The starting design was an 83-residue helical minibinder that rested its second and third helices against a HicA family toxin from the Parcubacteria group, part of a type II toxin-antitoxin system. Every structure and outcome described here was computed, and none was measured in an assay.

Target sequence: MPEEDKIQRKELWRSLNNVRQGDWEKAGKRLGLDVFRYYGKGDHYVIRDPAYPDPSDYRGLITTVDKALNKISNQKIFKQILNCGIPEDNIWRALKMLK

Starting binder: MTGKELMEKIKRILEFIEENNLSKKEILEIVDKRYDFLKEELEKVASESIEADKYVDEAWRKLDILMMIGAKAGQEIAELERQ

Co-folded model of the target and the binder:
């Protein structure tokens, strides 16, 4: 990876404070993940691996996305999607933060 | 509180839910009472971590499971009320 691209990725990581719940919903769908909206406390989304279609199977749970997000929670969400084996730049593009 | 202590606290809440055969309403009440505080504490611990911390990662995973359990309980209650 070129040095300029490494600097840009660090800057994108630090700017995750601007990502909102709807951005993650759209990103999850663009990445081919299963995205469900659950009602209850916090009115949040669950992002799941489609390889595990049973909604009660923890192995399919990738992350949850609250309405109240900050940089720390967005970084956590990004990391959990990355840990599924999805290439990092695919996640940035799904968020519309990289062309 | 350390990342390990927080992870263990969330683990014990999950074990309590699993071991006590609680109603959906009881599960939702536990999640509604506990989730925001636990999330805030975990955000504090995570913001103080310089590198990947396996206990912080495990705590986030368990907190997500707790929210999923609460959300599922709430949805099932709503479905029963429509019958």
């Amino acid at each position: 990876m070129p040095e300029e691209d490494k600097i840009q990725r660090k800057e994108l990581w630090r700017s995750l404070n601007n990502v909102r719940q709807g951005d993650w919903e759209k990103a999850g769908k663009r990445l081919g993940l299963d995205v469900f909206r659950y009602y209850g406390k916090g009115d949040h989304y669950v992002i799941r691996d489609p390889a595990y279609p049973d909604p009660s199977d923890y192995r399919g749970l990738i992350t949850t996305v609250d309405k109240a997000l900050n940089k720390i929670s967005n970084q956590k969400i990004f990391k959990q999607i990355l840990n599924c084996g999805i290439p990092e730049d695919n996640i940035w593009r799904a968020l519309k933060m990289l062309k | 509180m350390t990342g390990k202590e927080l992870m263990e606290k969330i683990k014990r809440i999950l074990e309590f839910i699993e071991e006590n055969n609680l109603s959906k309403k009881e599960i939702l009440e536990i999640v509604d009472k506990r989730y925001d505080f636990l999330k805030e504490e975990l955000e504090k611990v995570a913001s103080e971590s310089i590198e990947a911390d396996k206990y912080v990662d495990e705590a986030w995973r368990k907190l997500d499971i707790l929210m999923m359990i609460g959300a599922k309980a709430g949805q099932e209650i709503a479905e029963l009320e429509r019958q």

The binder's second helix made mostly polar contacts, including salt bridges from D36 to the target's K41 and from K39 to the target's D66, while its E43 and S47 leaned on the target's I72. Its third helix ran from the target's K79 and K76, across a strand bearing T63 and T64, to a patch formed by L61, Y58, H44 and Y38. Each mutant was built on the best design so far, the current lead, and compared with it.

Carrying A46→R and Q75→M, the binder was predicted to bind less well than the starting design. In the second helix, arginine pressed against the target's I72, which alanine had only grazed, but it also brought a positive charge near the target's K79. In the third, methionine settled against the target's Y38, firming up glutamine's faint contact. Meanwhile the binder's S47 lost I72, and its Y35 lost a hydrogen bond to the target's D66. Charge repulsion may have contributed, though the two edits could not be judged separately.

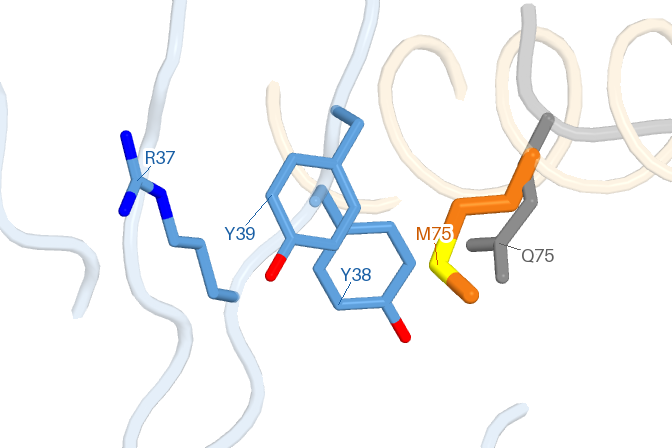
Q75→M beside the target's R37, Y38 and Y39, with the old side chain in gray, the new one in orange and target residues in blue. Here and below, any dashes link polar atoms that lie close in one sampled model; only those that persist from model to model count as bonds in the text.

D64→K was strongly unfavorable for predicted binding. The aspartate, in the middle of the third helix, had nestled against the target's T63 and T64, hydrogen-bonded to T64 and Q80, and formed a salt bridge with K76. With lysine there, the binder could not be placed reliably on the target, so the new contacts were unknown. A long, positive side chain facing K76 probably disrupted the whole polar network.

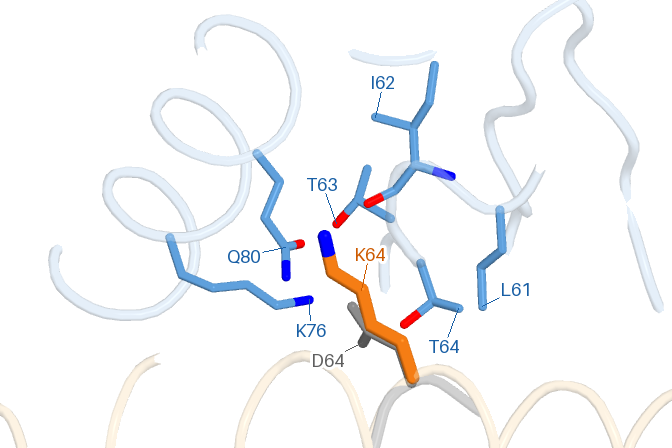
D64→K, laid onto the earlier design's pose, near the target's T63, T64, K76 and Q80.

Set against the current lead, the A71→L mutant proved superior in modelled binding. Alanine, farther along the third helix, had reached only the target's Y38. Leucine lay against both Y38 and H44, and the binder's M67 gained a contact with the target's T64. Filling space beside two aromatic rings apparently outweighed the loss of the hydrogen bond from the binder's Y35 to the target's D66. This mutant became the current lead.

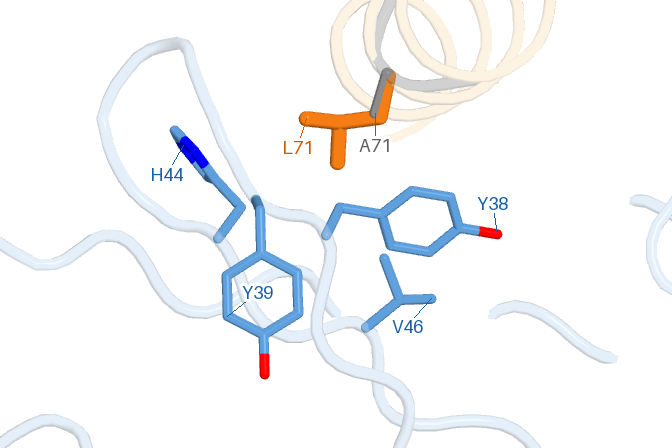
A71→L among the target's Y38, Y39, H44 and V46.

After L71→I, the binder was expected to bind more loosely. Isoleucine touched the same target residues, Y38 and H44, so the contacts alone did not explain the drop. It does branch closer to the backbone than leucine, which may have suited the helix or the space between the rings less well.

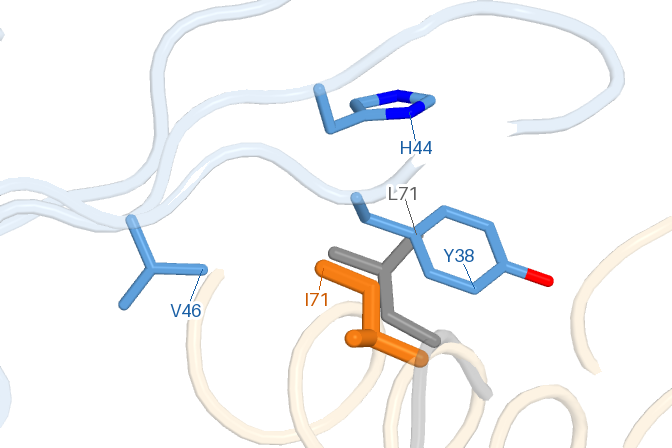
L71→I with the target's Y38, H44 and V46.

With L71→V, computed binding came out weaker than for the current lead. Valine kept the contact with the target's Y38 but fell short of H44. It shares isoleucine's early branch and is shorter too, so both shape and reach plausibly counted against it. Leucine stayed.

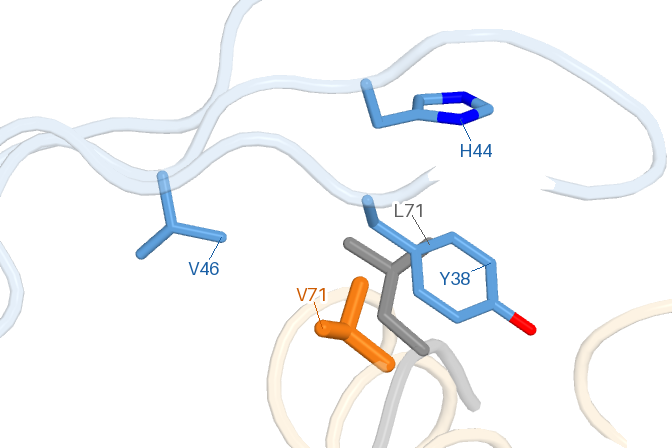
L71→V with the target's Y38, H44 and V46.

Carrying I65→T, the binder was impaired in predicted binding. Isoleucine, on the third helix, had rested against the target's Y58, whereas the smaller, more polar threonine only brushed the target's L61. The binder's R61 also lost its hydrogen bonds to the backbone of both those residues. A nonpolar side chain here seemed to cover the tyrosine and help hold the neighboring polar contacts in place.

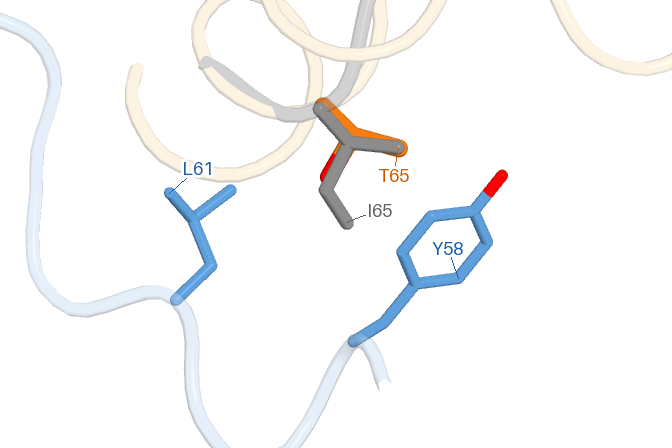
I65→T next to the target's Y58 and L61.

D64→N was unfavorable for binding in the model. Asparagine, nearly the same shape as aspartate but uncharged, still hydrogen-bonded to the target's T64 and Q80. However, the salt bridge to K76 became an ordinary hydrogen bond, and the contact with T63 disappeared. The binder's R61 again lost its backbone hydrogen bonds, although its Y35 regained the target's D66. Together with the lysine result, this suggested that the negative charge itself mattered.

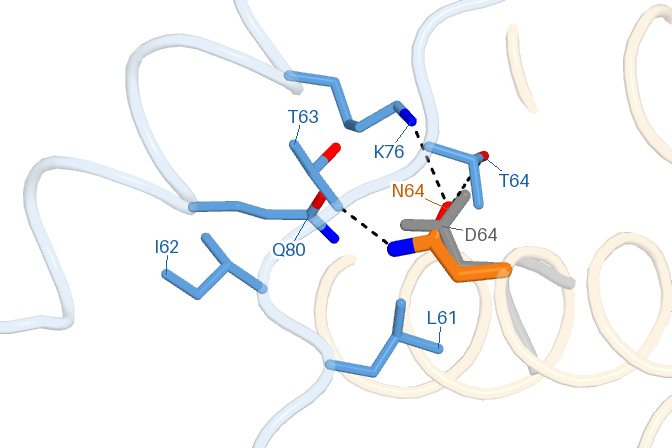
D64→N near the target's T63, T64, K76 and Q80.

The A46→L mutant was compared with the current lead, and its predicted binding was inferior. Leucine turned alanine's glancing touch on the target's I72 into a real contact, but the binder's S47 lost its own contact with that residue. The same exchange had occurred in the mutant with arginine here. Since leucine carries no charge, bulk alone may have been enough to nudge the second helix out of position.

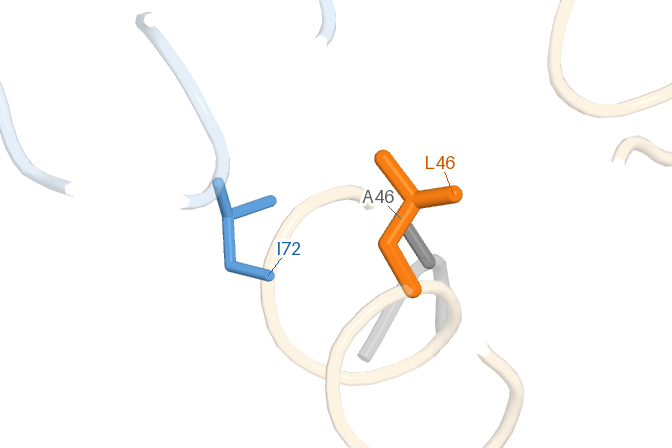
A46→L beside the target's I72.

After L71→M, the binder was expected to bind much as before. The flexible methionine kept the target's Y38 and H44 and extended to K41 and V46. Elsewhere, the binder's K72 met the target's Y38, and its Q75 and R82 reached the target's Y39. These additions brought no clear gain, perhaps because pinning down a flexible side chain has its own cost. Methionine looked like a workable alternative, but the current lead kept leucine.

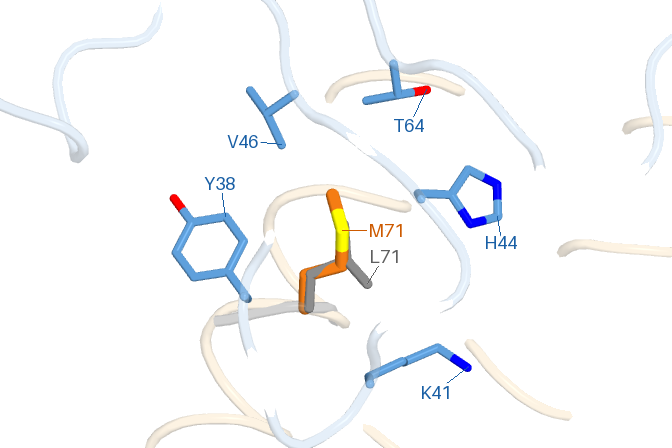
L71→M among the target's Y38, K41, H44, V46 and T64.

With D64→Q and I65→N together, computed binding came out far weaker than for the current lead. Glutamine hydrogen-bonded to the target's K76 and Q80 but gave up the salt bridge and the contacts with T63 and T64. Asparagine only skimmed the target's Y58 and L61, where isoleucine had sat firmly on Y58. The binder's Y35 and M68 gained contacts, while its R61, M67 and Q75 lost some. Removing the charge at 64 and making 65 polar had each been unfavorable before, so both edits probably contributed, in unknown shares.

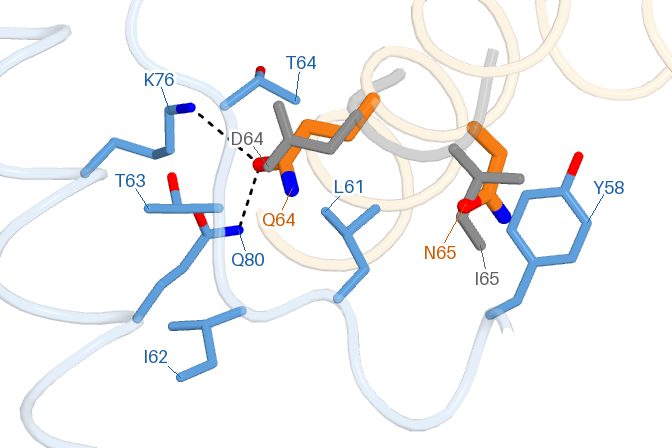
D64→Q and I65→N near the target's Y58, L61, T63, T64, K76 and Q80.

Carrying K72→M, the binder improved in predicted binding. Lysine, on the third helix, had hovered at the edge of the target's Y38 and P55. Methionine lay against Y38 and S56, and the binder's Q75 picked up the target's Y39. Methionine offers similar reach without a charged tip that needs water around it, which likely let it sit closer to the tyrosine ring. This mutant became the current lead.

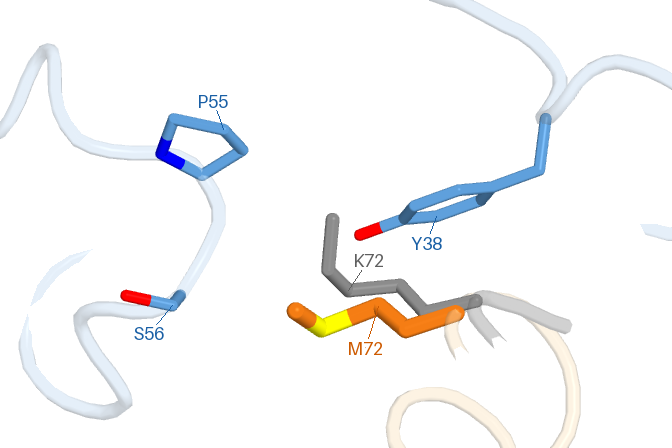
K72→M with the target's Y38, P55 and S56.

I65→L was neutral for modelled binding. Leucine rested on the target's Y58 just as isoleucine had. Unlike position 71, this site accepted either shape, and with the threonine result in mind, sufficient nonpolar bulk seemed to be what counted. Isoleucine was retained.

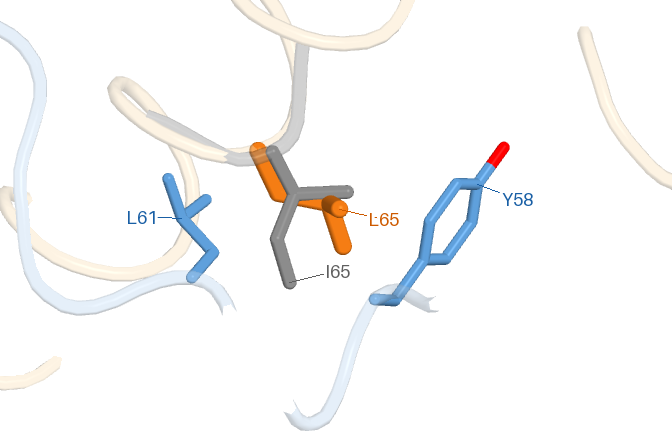
I65→L next to the target's Y58 and L61.

The mutant combining K24→A and M68→Y was set against the current lead, and its predicted binding was superior. Position 24, in the second helix, had no lasting contact with the target as either residue. At 68, in the third helix, methionine had touched the target's Y58 and L61. Tyrosine kept those, added V46 and P55, and hydrogen-bonded to R48 and the backbone of P55. Elsewhere the binder's Y35 lost a hydrogen bond to the target's H44, and its Q75 lost the target's Y39.

A broad ring tipped with a hydroxyl suits a nonpolar hollow with polar groups at its rim. That made tyrosine the likelier source of the gain, although neither edit was tested alone. Both were carried forward in the new current lead.

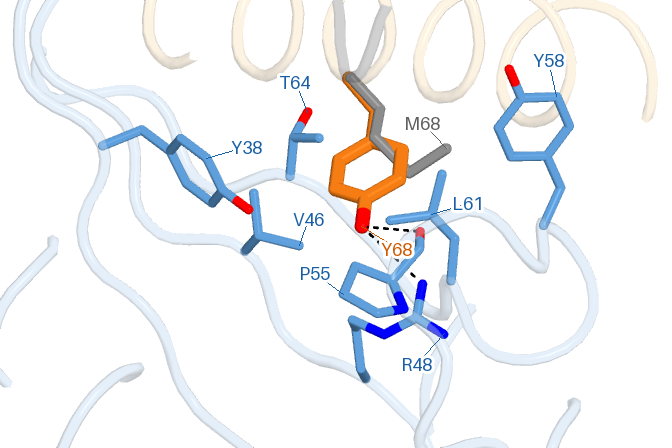
M68→Y among the target's Y38, V46, R48, P55, Y58 and L61.

After K9→R, the binder was expected to bind as it had before. This position lay in the first helix, where neither side chain kept in touch with the target. Trading one positive residue for another so far from the interface gave little reason for a change, and lysine stayed.

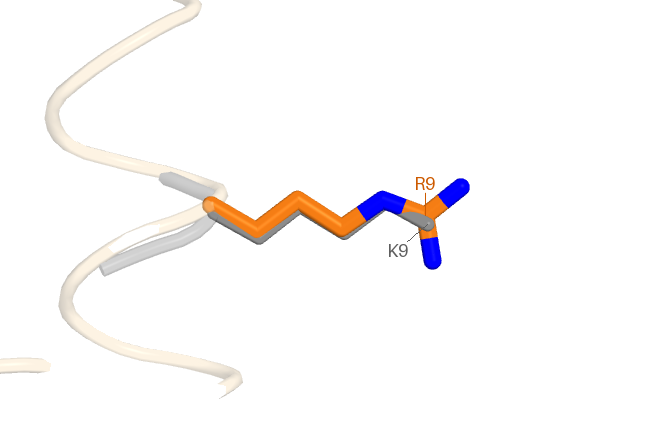
K9→R, with no target residue close enough to be drawn.

With Y68→Q and Q75→K, modelled binding came out weaker than for the current lead. Glutamine at 68 preserved the hydrogen bonds to the target's R48 and P55 backbone and still touched L61, but it lost the ring's packing against V46, P55 and Y58. Lysine at 75 let go of the target's Y38, and the salt bridge from the binder's D32 to the target's K41 also vanished. The result hinted that hydrogen bonds could not stand in for the ring, though the lysine may have shared responsibility.

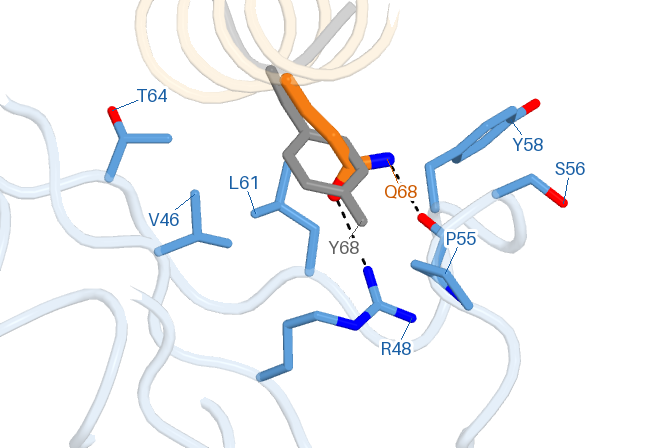
Y68→Q among the target's V46, R48, P55, Y58 and L61.

Carrying Q75→N, the binder was essentially unchanged in predicted binding. The shorter asparagine made only slight contact with the target's Y38, where glutamine had rested against it. That contact therefore seemed to contribute little, which fit the idea that the previous mutant had suffered mainly at 68, without settling it. Glutamine remained.

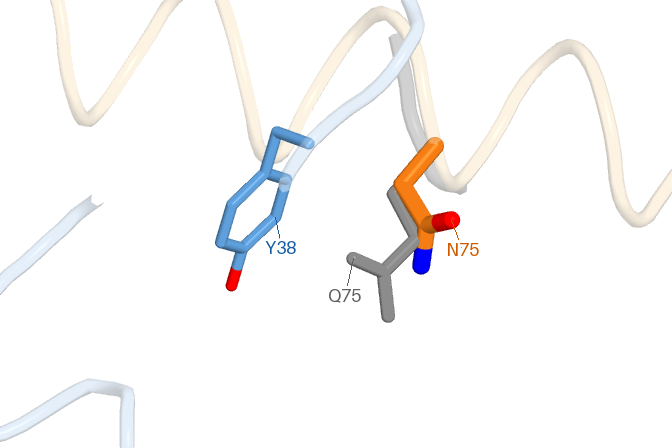
Q75→N beside the target's Y38.

D32→Y was neutral for computed binding. On the second helix, aspartate had formed a salt bridge with K41, in a target loop. Tyrosine instead lay along that lysine and hydrogen-bonded to its backbone. One way of holding K41 apparently compensated for the other, and the current lead kept aspartate.

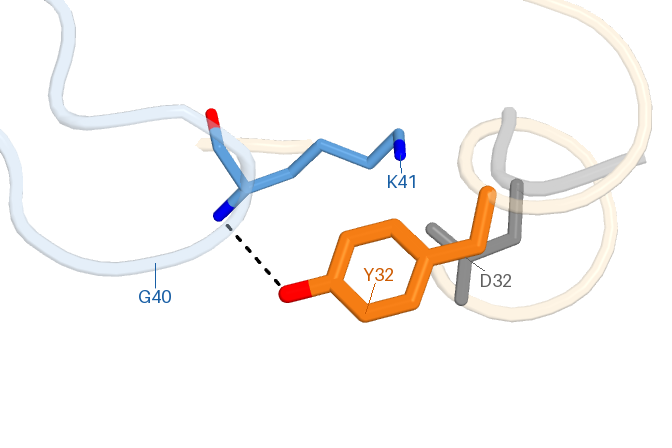
D32→Y next to the target's G40 and K41.

The best design overall carried K24→A, M68→Y, A71→L and K72→M. It was predicted to bind far better than the starting design, with a confidently modelled interface. M72 was not among the steady contacts in that final model, so its role was less certain than those of Y68 and L71.

Final binder: MTGKELMEKIKRILEFIEENNLSAKEILEIVDKRYDFLKEELEKVASESIEADKYVDEAWRKLDILMYIGLMAGQEIAELERQ

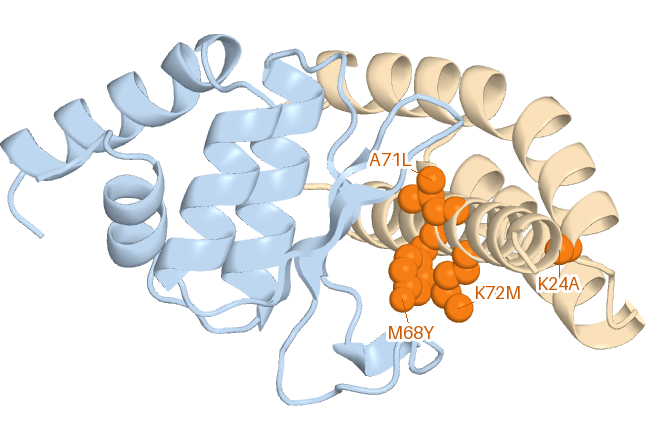
The whole final complex, with the target in pale blue, the binder in pale orange and the side chains that differ from the start as orange spheres.

For this target, the predictions favored a binder whose third helix paired a charged anchor with well-fitted nonpolar side chains. The anchor was aspartate at 64, facing the target's T64, K76 and Q80. Beside it, 65 needed a nonpolar residue such as isoleucine or leucine against the target's Y58. Tyrosine was the best-supported choice at 68, packing among the target's V46, P55, Y58 and L61 while bonding to R48. Leucine or methionine suited 71, against the target's Y38 and H44, and methionine was preferred to lysine at 72. The binder's K39, D57 and R61 supplied polar contacts from start to finish but were never varied, while positions 9, 32 and 75 tolerated the single edits tried there.

The predictions argued against neutralizing or reversing the charge at 64, putting a small polar residue at 65, using a short or early-branching side chain at 71, and adding bulk at 46 beside the target's I72. Extra contacts alone did not guarantee better predicted binding, and the gains seemed to come from filling the surface around the target's Y38 and Y58 while leaving the aspartate's network intact.